# Refining a nanobody against an archaeal peptidase C39 domain protein

The target was a peptidase C39 domain-containing protein from an archaeon, and the sequence used may represent only one domain of it.

Target sequence: MTKFWNDQKYSECQLVTLWNAAMYYGIDVPTQYGAEYKMECVRAKAIHGAAIASGHLINKLGLKAINGRLNWEWIKTNCPIEFPIFCYRGYHSVLMVDVNTVKKRVLLTNYTKGKLCWVSIDNLIKMHNKRVRPIKWVISDC

Starting nanobody: QVQLVESGGGLVQAEGSLRLSCLVSGDLFSSAVLGWYRQAPGKQREFVARILPFDRTEYADSVRGRFTISKDNSKKTLYLQMGSLQPEDTAVYYCRLNYGKTYWGQGTQVTVSS

Predicted starting complex, target first:
């Protein structure tokens, strides 16, 4: 089983979700908190003011962003999905990597430290940051 | 370490069927992203099908509905069931394993005659 990162430092969540999407497709990623990981976080903060995924890193990983949707029928078949939520400290991004259609739950990376977490889709949608669309991450196949 | 060995290729008539197998050595089989790619003469290697985490599957549009990818964890074997074969499916088919690094088999020839 692919081992996703469920830990992150303050303001790194978008980069962590991007690297988890890469790992979903079996793409090589840097060691978490290693030299390349830290370099990418510093570069993103210098350019964007926060550790936000850039076109450079997205292209380097061979990924493409497709606008996601909020409805369950779309979500059921479109993992991996980066889903923006609002929490008490501001914005957070998580990655949906699996669904349970019987119980209407989604499996999230980087939502709970140290583990993957099942969350009701109805509860997760209530947490949605309405200013940001979900992202379906797709791979370039070369 | 990790080795991938394809089998099951051959010559088949159009509209026929064929089943490819890929035997994987090593410990990565159950944890990896597994897939099939193909390369026709003079063309780039292209994606055919893959099994993703939690057994989700993806297919190239050109094979959707005709091909089925599956795996048997106990036998460490990846399969591609190919139906309704057409001459444009003629290619060398490669098994691929991704677990950080990418591993390829040597390929098996599939030839579809009219």
């Amino acid at each position: 089983m692919t081992k996703f990162w469920n830990d992150q430092k303050y303001s790194e969540c978008q980069l962590v979700t991007l690297w988890n999407a890469a790992m979903y497709y079996g793409i090589d990623v840097p060691t978490q908190y290693g030299a390349e990981y830290k370099m990418e976080c510093v570069r993103a903060k210098a350019i964007h003011g926060a550790a936000i995924a850039s076109g450079h890193l997205i292209n380097k990983l061979g990924l493409k962003a497709i606008n996601g949707r909020l409805n369950w029928e779309w979500i059921k078949t479109n993992c991996p999905i980066e889903f923006p939520i609002f929490c008490y400290r501001g914005y957070h991004s998580v990655l949906m990597v699996d669904v349970n259609t019987v119980k209407k739950r989604v499996l999230l990376t980087n939502y709970t430290k140290g583990k993957l977490c099942w969350v009701s889709i109805d509860n997760l949608i209530k947490m949605h940051n309405k200013r940001v669309r979900p992202i379906k991450w797709v791979i370039s196949d070369c | 370490q990790v080795q991938l060995v394809e089998s099951g290729g051959g010559l088949v008539q159009a509209e026929g069927s064929l089943r490819l197998s890929c035997l994987v050595s090593g410990d990565l089989f159950s944890s990896a992203v597994l897939g099939w790619y193909r390369q026709a003469p003079g063309k780039q290697r292209e994606f055919v099908a893959r099994i993703l985490p939690f057994d989700r599957t993806e297919y190239a549009d050109s094979v959707r509905g005709r091909f089925t990818i599956s795996k048997d964890n106990s036998k460490k074997t990846l399969y591609l069931q190919m139906g309704s074969l057409q001459p444009e499916d003629t290619a060398v088919y490669y098994c691929r394993l991704n677990y950080g690094k990418t591993y390829w088999g040597q390929g098996t020839q599939v030839t579809v005659s009219s």

The site on the target centred on helical Tyr24 and Tyr25 and the loop that follows from Gly26. It also included the N-terminus, a strand surface formed by Val97, Asp98 and Leu107, and Asp141 near the C-terminus.

None of these binders was made or assayed; their structures and binding effects alike are predictions. Residues are numbered sequentially along each chain, not by an antibody scheme. Each nanobody mutant was built on, and compared with, the best design so far, called the template.

## 1. S31A, R50G and P53I

Combining S31A in CDR1 with R50G and P53I in CDR2 gave a mutant that ranked far worse than the starting design. Ala31 lost serine's hydrogen bond to the target's Met1 backbone, and Gly50 lost arginine's salt bridge to target Asp141. Ile53 reached target Lys3 and Phe4 as well as Tyr24, but the pose shifted and CDR3 rearranged its hydrogen bonds. The lost polar anchors may have mattered, though no substitution was tested alone here. The starting design remained the template.

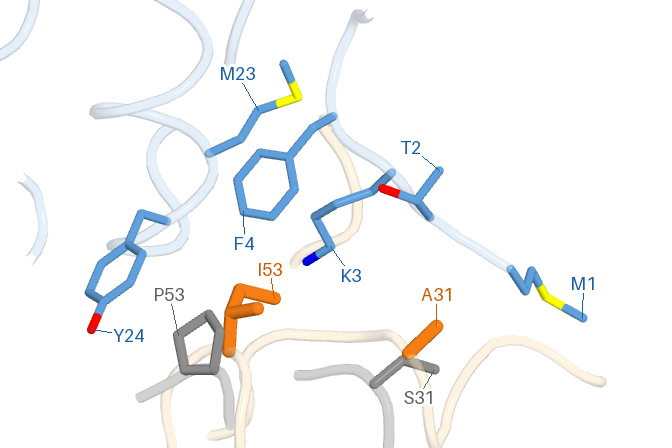
P53I and S31A near target Met1, Lys3, Phe4 and Tyr24, with old side chains gray, new ones orange and target residues blue. The close-ups each come from a single predicted structure, whose polar contacts are dashed; only those that persist from model to model count as bonds in the text.

## 2. S31I, V33Y and F54R

S31I and V33Y in CDR1, with F54R in CDR2, were predicted to impair binding severely and were dropped. No reliable complex emerged. In the template, Val33 lay against target Tyr25 and Gly26, while Phe54 covered target Met1, Phe4, Val97, Asp98 and Leu107. Tyrosine may have crowded the first spot, and arginine may have suited the largely nonpolar second one poorly.

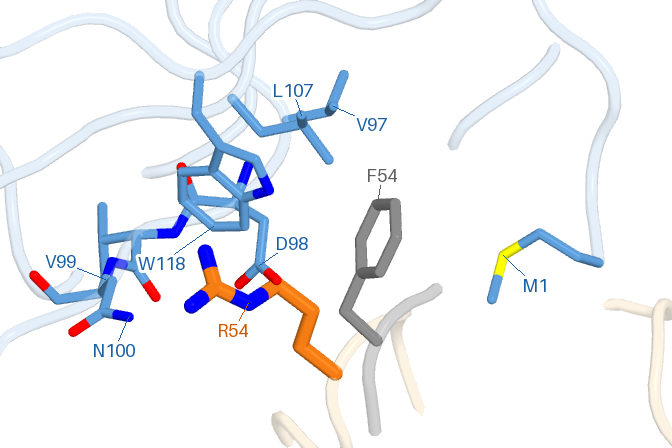
F54R overlaid on the template's pose, near target Met1, Val97, Asp98 and Leu107.

## 3. R56W

The CDR2 substitution R56W ranked far worse and was not kept. The binder's Arg56 had hydrogen-bonded to target Tyr24 and the Thr77 backbone, whereas the mutant could not be placed with confidence. A broad, rigid indole probably could not follow the path of a flexible, positively charged side chain.

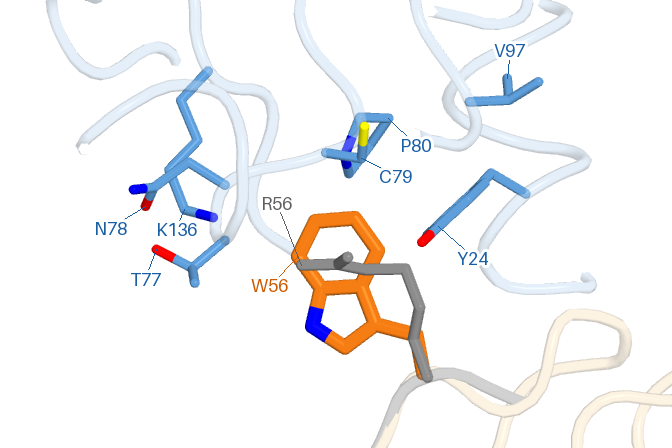
R56W overlaid on the template's pose, near target Tyr24, Thr77 and Cys79.

## 4. S31M

With S31M in CDR1, the ranking was essentially unchanged, so the template stayed. Met31 still rested against target Met1 but lacked serine's hydrogen bond to its backbone. That bond therefore seemed dispensable here, or else the longer nonpolar side chain made up for it.

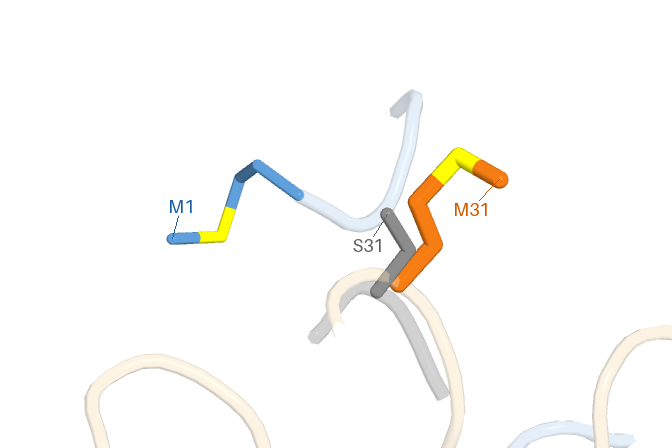
S31M beside target Met1.

## 5. G100E

G100E in CDR3 was predicted to improve binding, and this mutant became the template. The binder's Gly100 had made main-chain hydrogen bonds with target Gly26 and Asp28. Glu100 instead paired its backbone with target Val29, leaned against that residue and formed a salt bridge with target Lys3.

Elsewhere, binder Pro53 gained contact with target Thr2 and Phe4, and binder Arg96 bonded to the target's Gly26 backbone, while framework Tyr37 lost its bond to target Asp141. Adding a side chain apparently seated CDR3 more favorably along the target loop, although the share owed to charge was unclear.

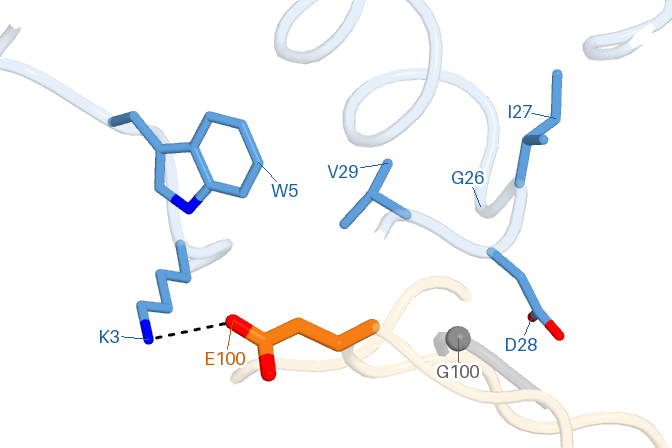
G100E with target Lys3, Gly26, Asp28 and Val29.

## 6. P53S, E58V and N98L

A mutant carrying P53S and E58V in CDR2 and N98L in CDR3 ranked far worse and was discarded. Its binding mode was uncertain. In the template, Pro53 met target Thr2, Phe4 and Tyr24, and Asn98 hydrogen-bonded to target Asp28 and the Gly26 backbone. Binder Glu58 only grazed target Tyr25, so losing the rigid proline or the polar amide seemed the likelier cause.

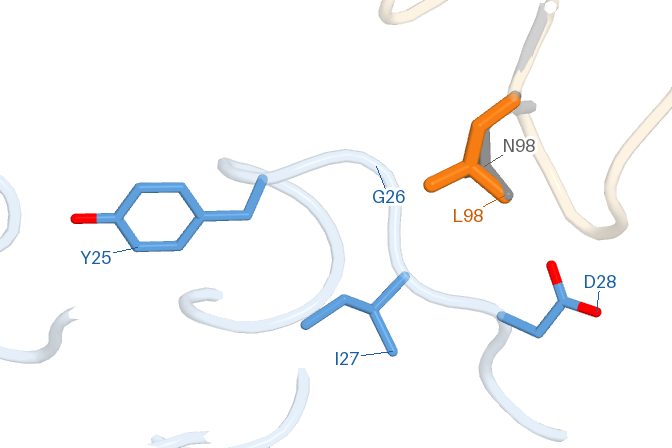
N98L overlaid on the template's pose, near target Tyr25, Gly26 and Asp28.

## 7. R56K, Y99L and E100M

R56K in CDR2, together with Y99L and E100M in CDR3, ranked better, and all three entered the template. Arg56 had been hydrogen-bonding to target Tyr24 and the Cys79 backbone; Lys56 kept the positive charge and formed a salt bridge with target Asp98. Leu99 only brushed target Thr2 and Lys3, where Tyr99 had lain against that lysine.

Met100 gave up the salt bridge to target Lys3 but retained the backbone bond and close contact with target Val29, suggesting that a negative charge was unnecessary. Binder Pro53 also lost contact with target Thr2. The gain could not be assigned to any one substitution.

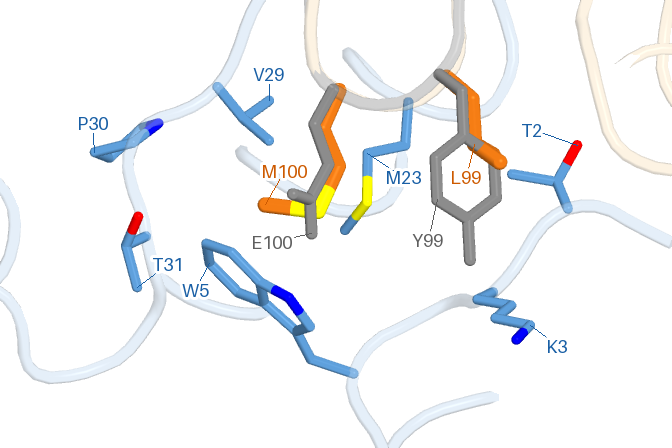
E100M and Y99L with target Thr2, Lys3, Trp5 and Val29.

## 8. R50F, P53S and K101I

Predicted binding was greatly impaired by R50F and P53S in CDR2 plus K101I in CDR3, so the template was retained. The mutant had no dependable pose. Phenylalanine could not reproduce the salt bridge from binder Arg50 to target Asp141, and serine removed the proline ring that met target Phe4 and Tyr24. Either loss could have mattered more than that of binder Lys101, which scarcely reached target Asp28.

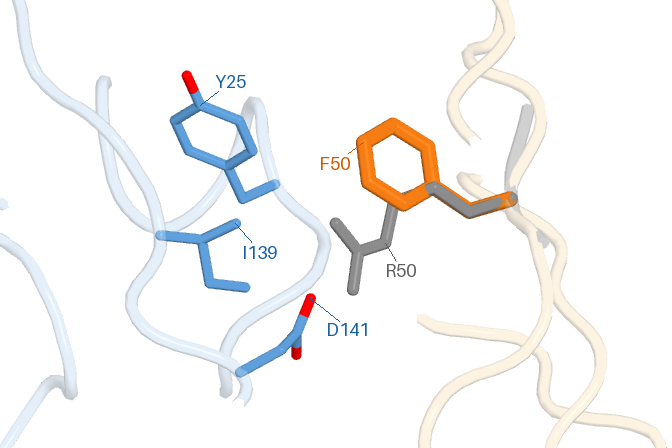
R50F overlaid on the template's pose, near target Tyr25, Ile139 and Asp141.

## 9. L52Q, F54W and N98R

The combination of L52Q and F54W in CDR2 with N98R in CDR3 ranked far worse and was set aside. With no trustworthy structure, only the old contacts offered clues. Glutamine put a polar group where binder Leu52 had met target Tyr24 and Tyr25, while tryptophan and arginine enlarged side chains that may already have fitted closely.

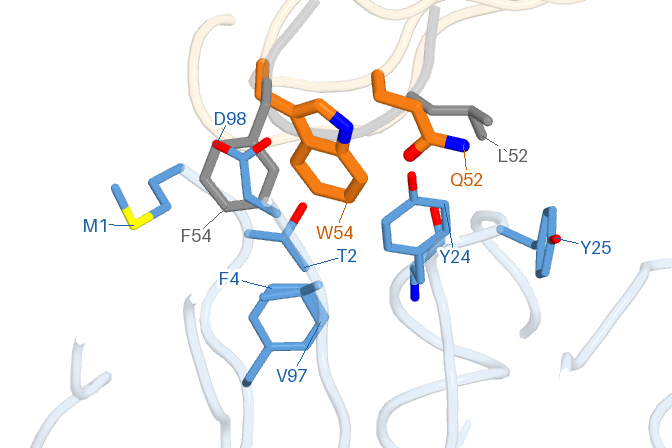
F54W and L52Q overlaid on the template's pose, near target Phe4, Tyr24, Tyr25 and Val97.

## 10. L52F

On its own, L52F in CDR2 was predicted to impair binding sharply and was rejected. Although phenylalanine preserved the hydrophobic character, no convincing complex was found. The space beside target Tyr24 and Tyr25 may have accommodated leucine but not a larger, flat ring.

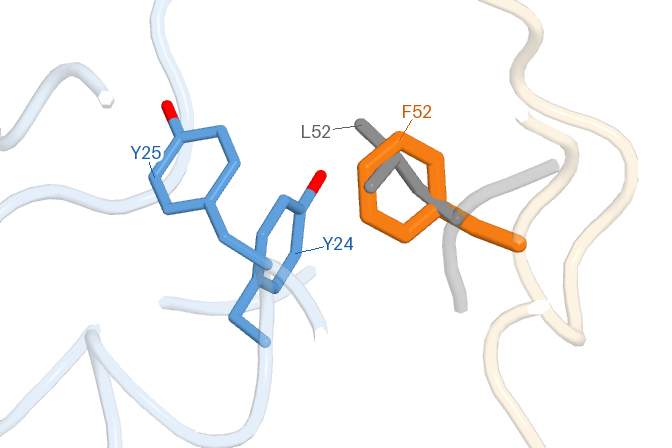
L52F overlaid on the template's pose, beside target Tyr24 and Tyr25.

## 11. L52I

L52I, which exchanged the same leucine for its isomer, ranked far worse, and Leu52 stayed. Ile52 kept contact with target Tyr24 but lost Tyr25. Nearby, binder Arg50 lost both its contact with target Ile139 and its salt bridge to Asp141. Since size and hydrophobicity hardly changed, shape was the likely cause: branching closer to the backbone may have disturbed how this part of CDR2 sat.

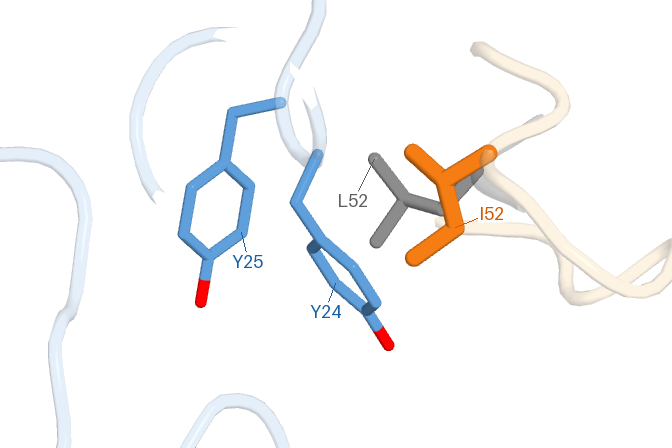
L52I beside target Tyr24 and Tyr25.

## 12. N98L

Tested alone, N98L in CDR3 ranked far below the template and was not adopted. The mutant's placement was unreliable. Leucine resembles asparagine in size, but its side chain cannot hydrogen-bond to target Asp28 or the Gly26 backbone, which pointed to a need for the amide. This substitution might also have been enough to explain mutant 6.

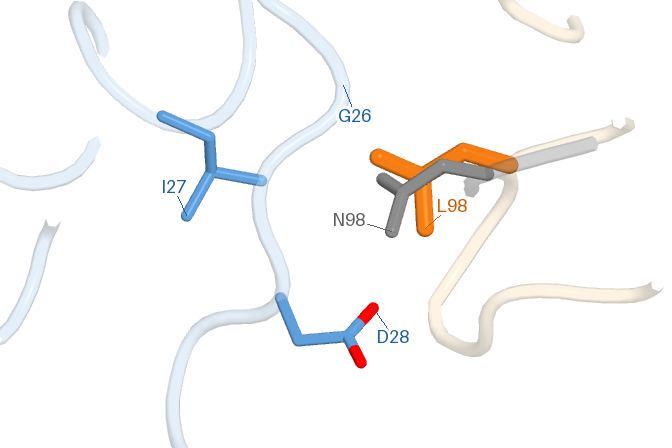
N98L with target Gly26, Ile27 and Asp28.

## 13. M100G

Restoring the original CDR3 glycine with M100G was predicted to impair binding heavily, so Met100 remained. Gly100 left target Val29 and returned to backbone bonds with target Gly26 and Asp28. Binder Ser31 lost its bonds to target Thr2, and binder Arg50 lost contact with target Ile139, although binder Lys56 gained a bond to the target's Cys79 backbone. Together with mutant 5, this suggested that a long side chain, charged or not, helped hold CDR3 against target Val29.

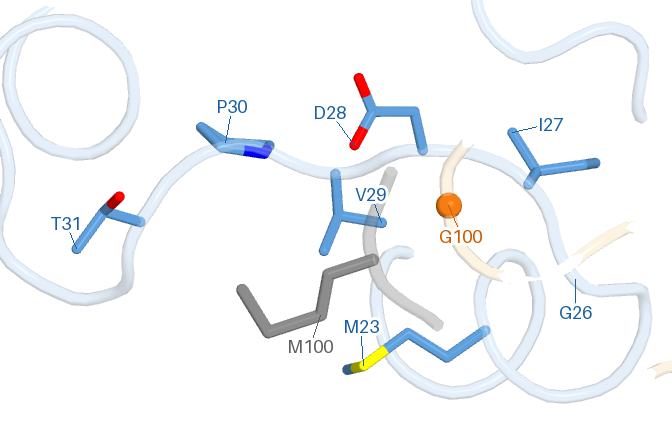
M100G with target Gly26, Asp28 and Val29.

## 14. F54Y, E58L and R96L

F54Y and E58L in CDR2, joined by R96L in CDR3, ranked far worse and left the template unchanged. No well-defined pose resulted. Tyrosine added a hydroxyl at the mostly nonpolar patch under binder Phe54, and Leu96 could not supply arginine's hydrogen bond to the target's Gly26 backbone. Both were plausible causes, whereas binder Glu58 had made only glancing contact.

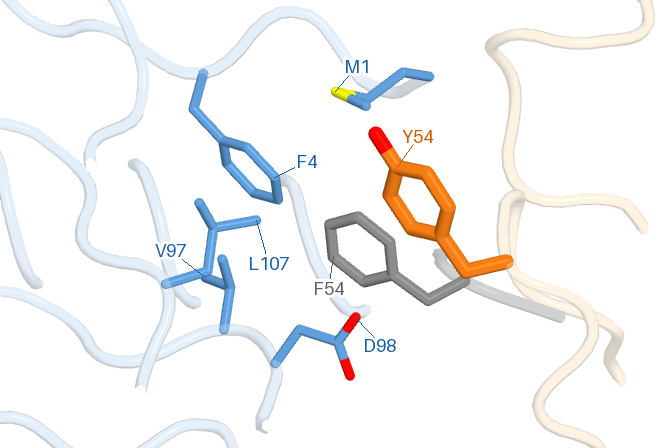
F54Y overlaid on the template's pose, near target Met1, Phe4, Val97, Asp98 and Leu107.

## 15. F54L, K56I and L99I

Together, F54L and K56I in CDR2 and L99I in CDR3 were predicted to impair binding greatly, and none was kept. The complex could not be modelled reliably. Leu54 offered less surface than the aromatic ring, and Ile56 had no charge to pair with target Asp98. These losses probably outweighed the change at the binder's peripheral Leu99, but their effects were not separated.

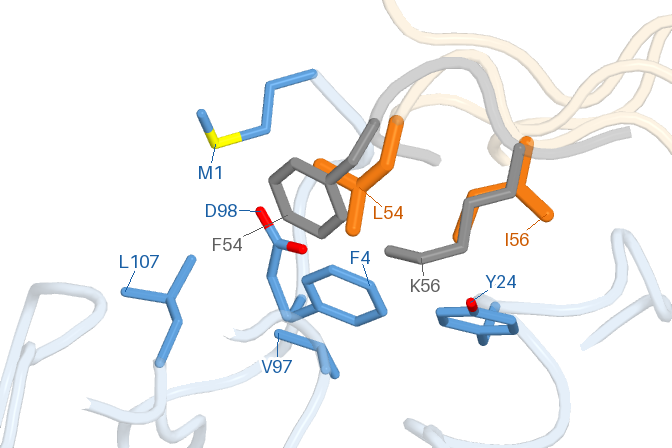
F54L and K56I overlaid on the template's pose, near target Phe4, Tyr24, Val97 and Asp98.

## 16. V33A

The CDR1 mutant V33A ranked far worse, and valine was retained. Binder Val33 had nestled against target Tyr25 and Gly26, and with alanine no clear binding mode appeared. Removing two methyl groups probably left a gap at the end of the target helix.

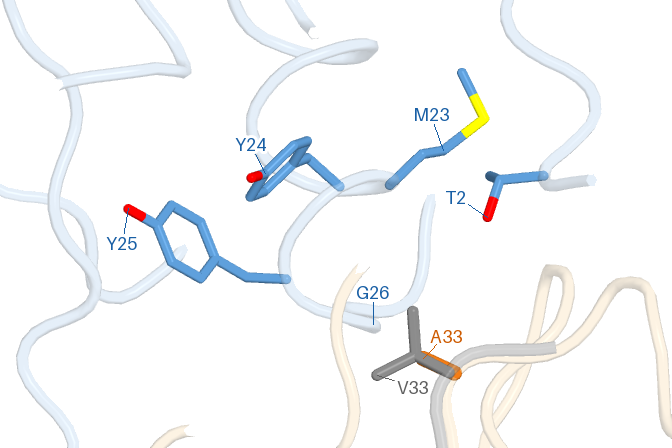
V33A overlaid on the template's pose, near target Tyr24, Tyr25 and Gly26.

## The resulting design

The best design overall was mutant 7, which ranked far better than the starting nanobody and had a confidently predicted interface. It differed from the start by R56K, Y99L and G100M, the last reached by way of glutamate.

Final nanobody: QVQLVESGGGLVQAEGSLRLSCLVSGDLFSSAVLGWYRQAPGKQREFVARILPFDKTEYADSVRGRFTISKDNSKKTLYLQMGSLQPEDTAVYYCRLNLMKTYWGQGTQVTVSS

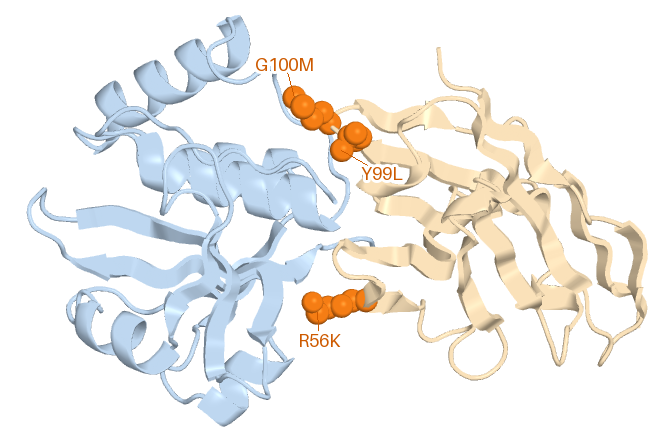
The whole final complex, with the target pale blue, the binder pale orange and side chains that differ from the start as orange spheres.

## What this target wants from a binder

The predictions favored a closely fitted nonpolar centre: binder Val33 and Leu52 against the end of the target helix at Tyr24 to Gly26, Pro53 against target Phe4 and Tyr24, and Phe54 on the patch around target Val97 and Leu107. Single substitutions supported valine and leucine directly, whereas Pro53 and Phe54 were changed only in combinations.

Around that centre, the favored design paired positive side chains with target acids, Arg50 with Asp141 and Lys56 with Asp98. Along the target loop, the predictions preferred a small hydrogen-bonding amide at binder position 98 and a long side chain, such as methionine or glutamate, at position 100 beside target Val29. Binder Arg96 added a bond to the same loop. Binder positions 31 and 99 appeared more permissive.

The changes to avoid, by these predictions, were shrinking Val33, enlarging or rebranching Leu52, placing tryptophan at position 56, making position 98 nonpolar and leaving glycine at position 100. Removing the binder's charge at position 50 or replacing Pro53 or Phe54 also looked unfavorable, though on less direct evidence.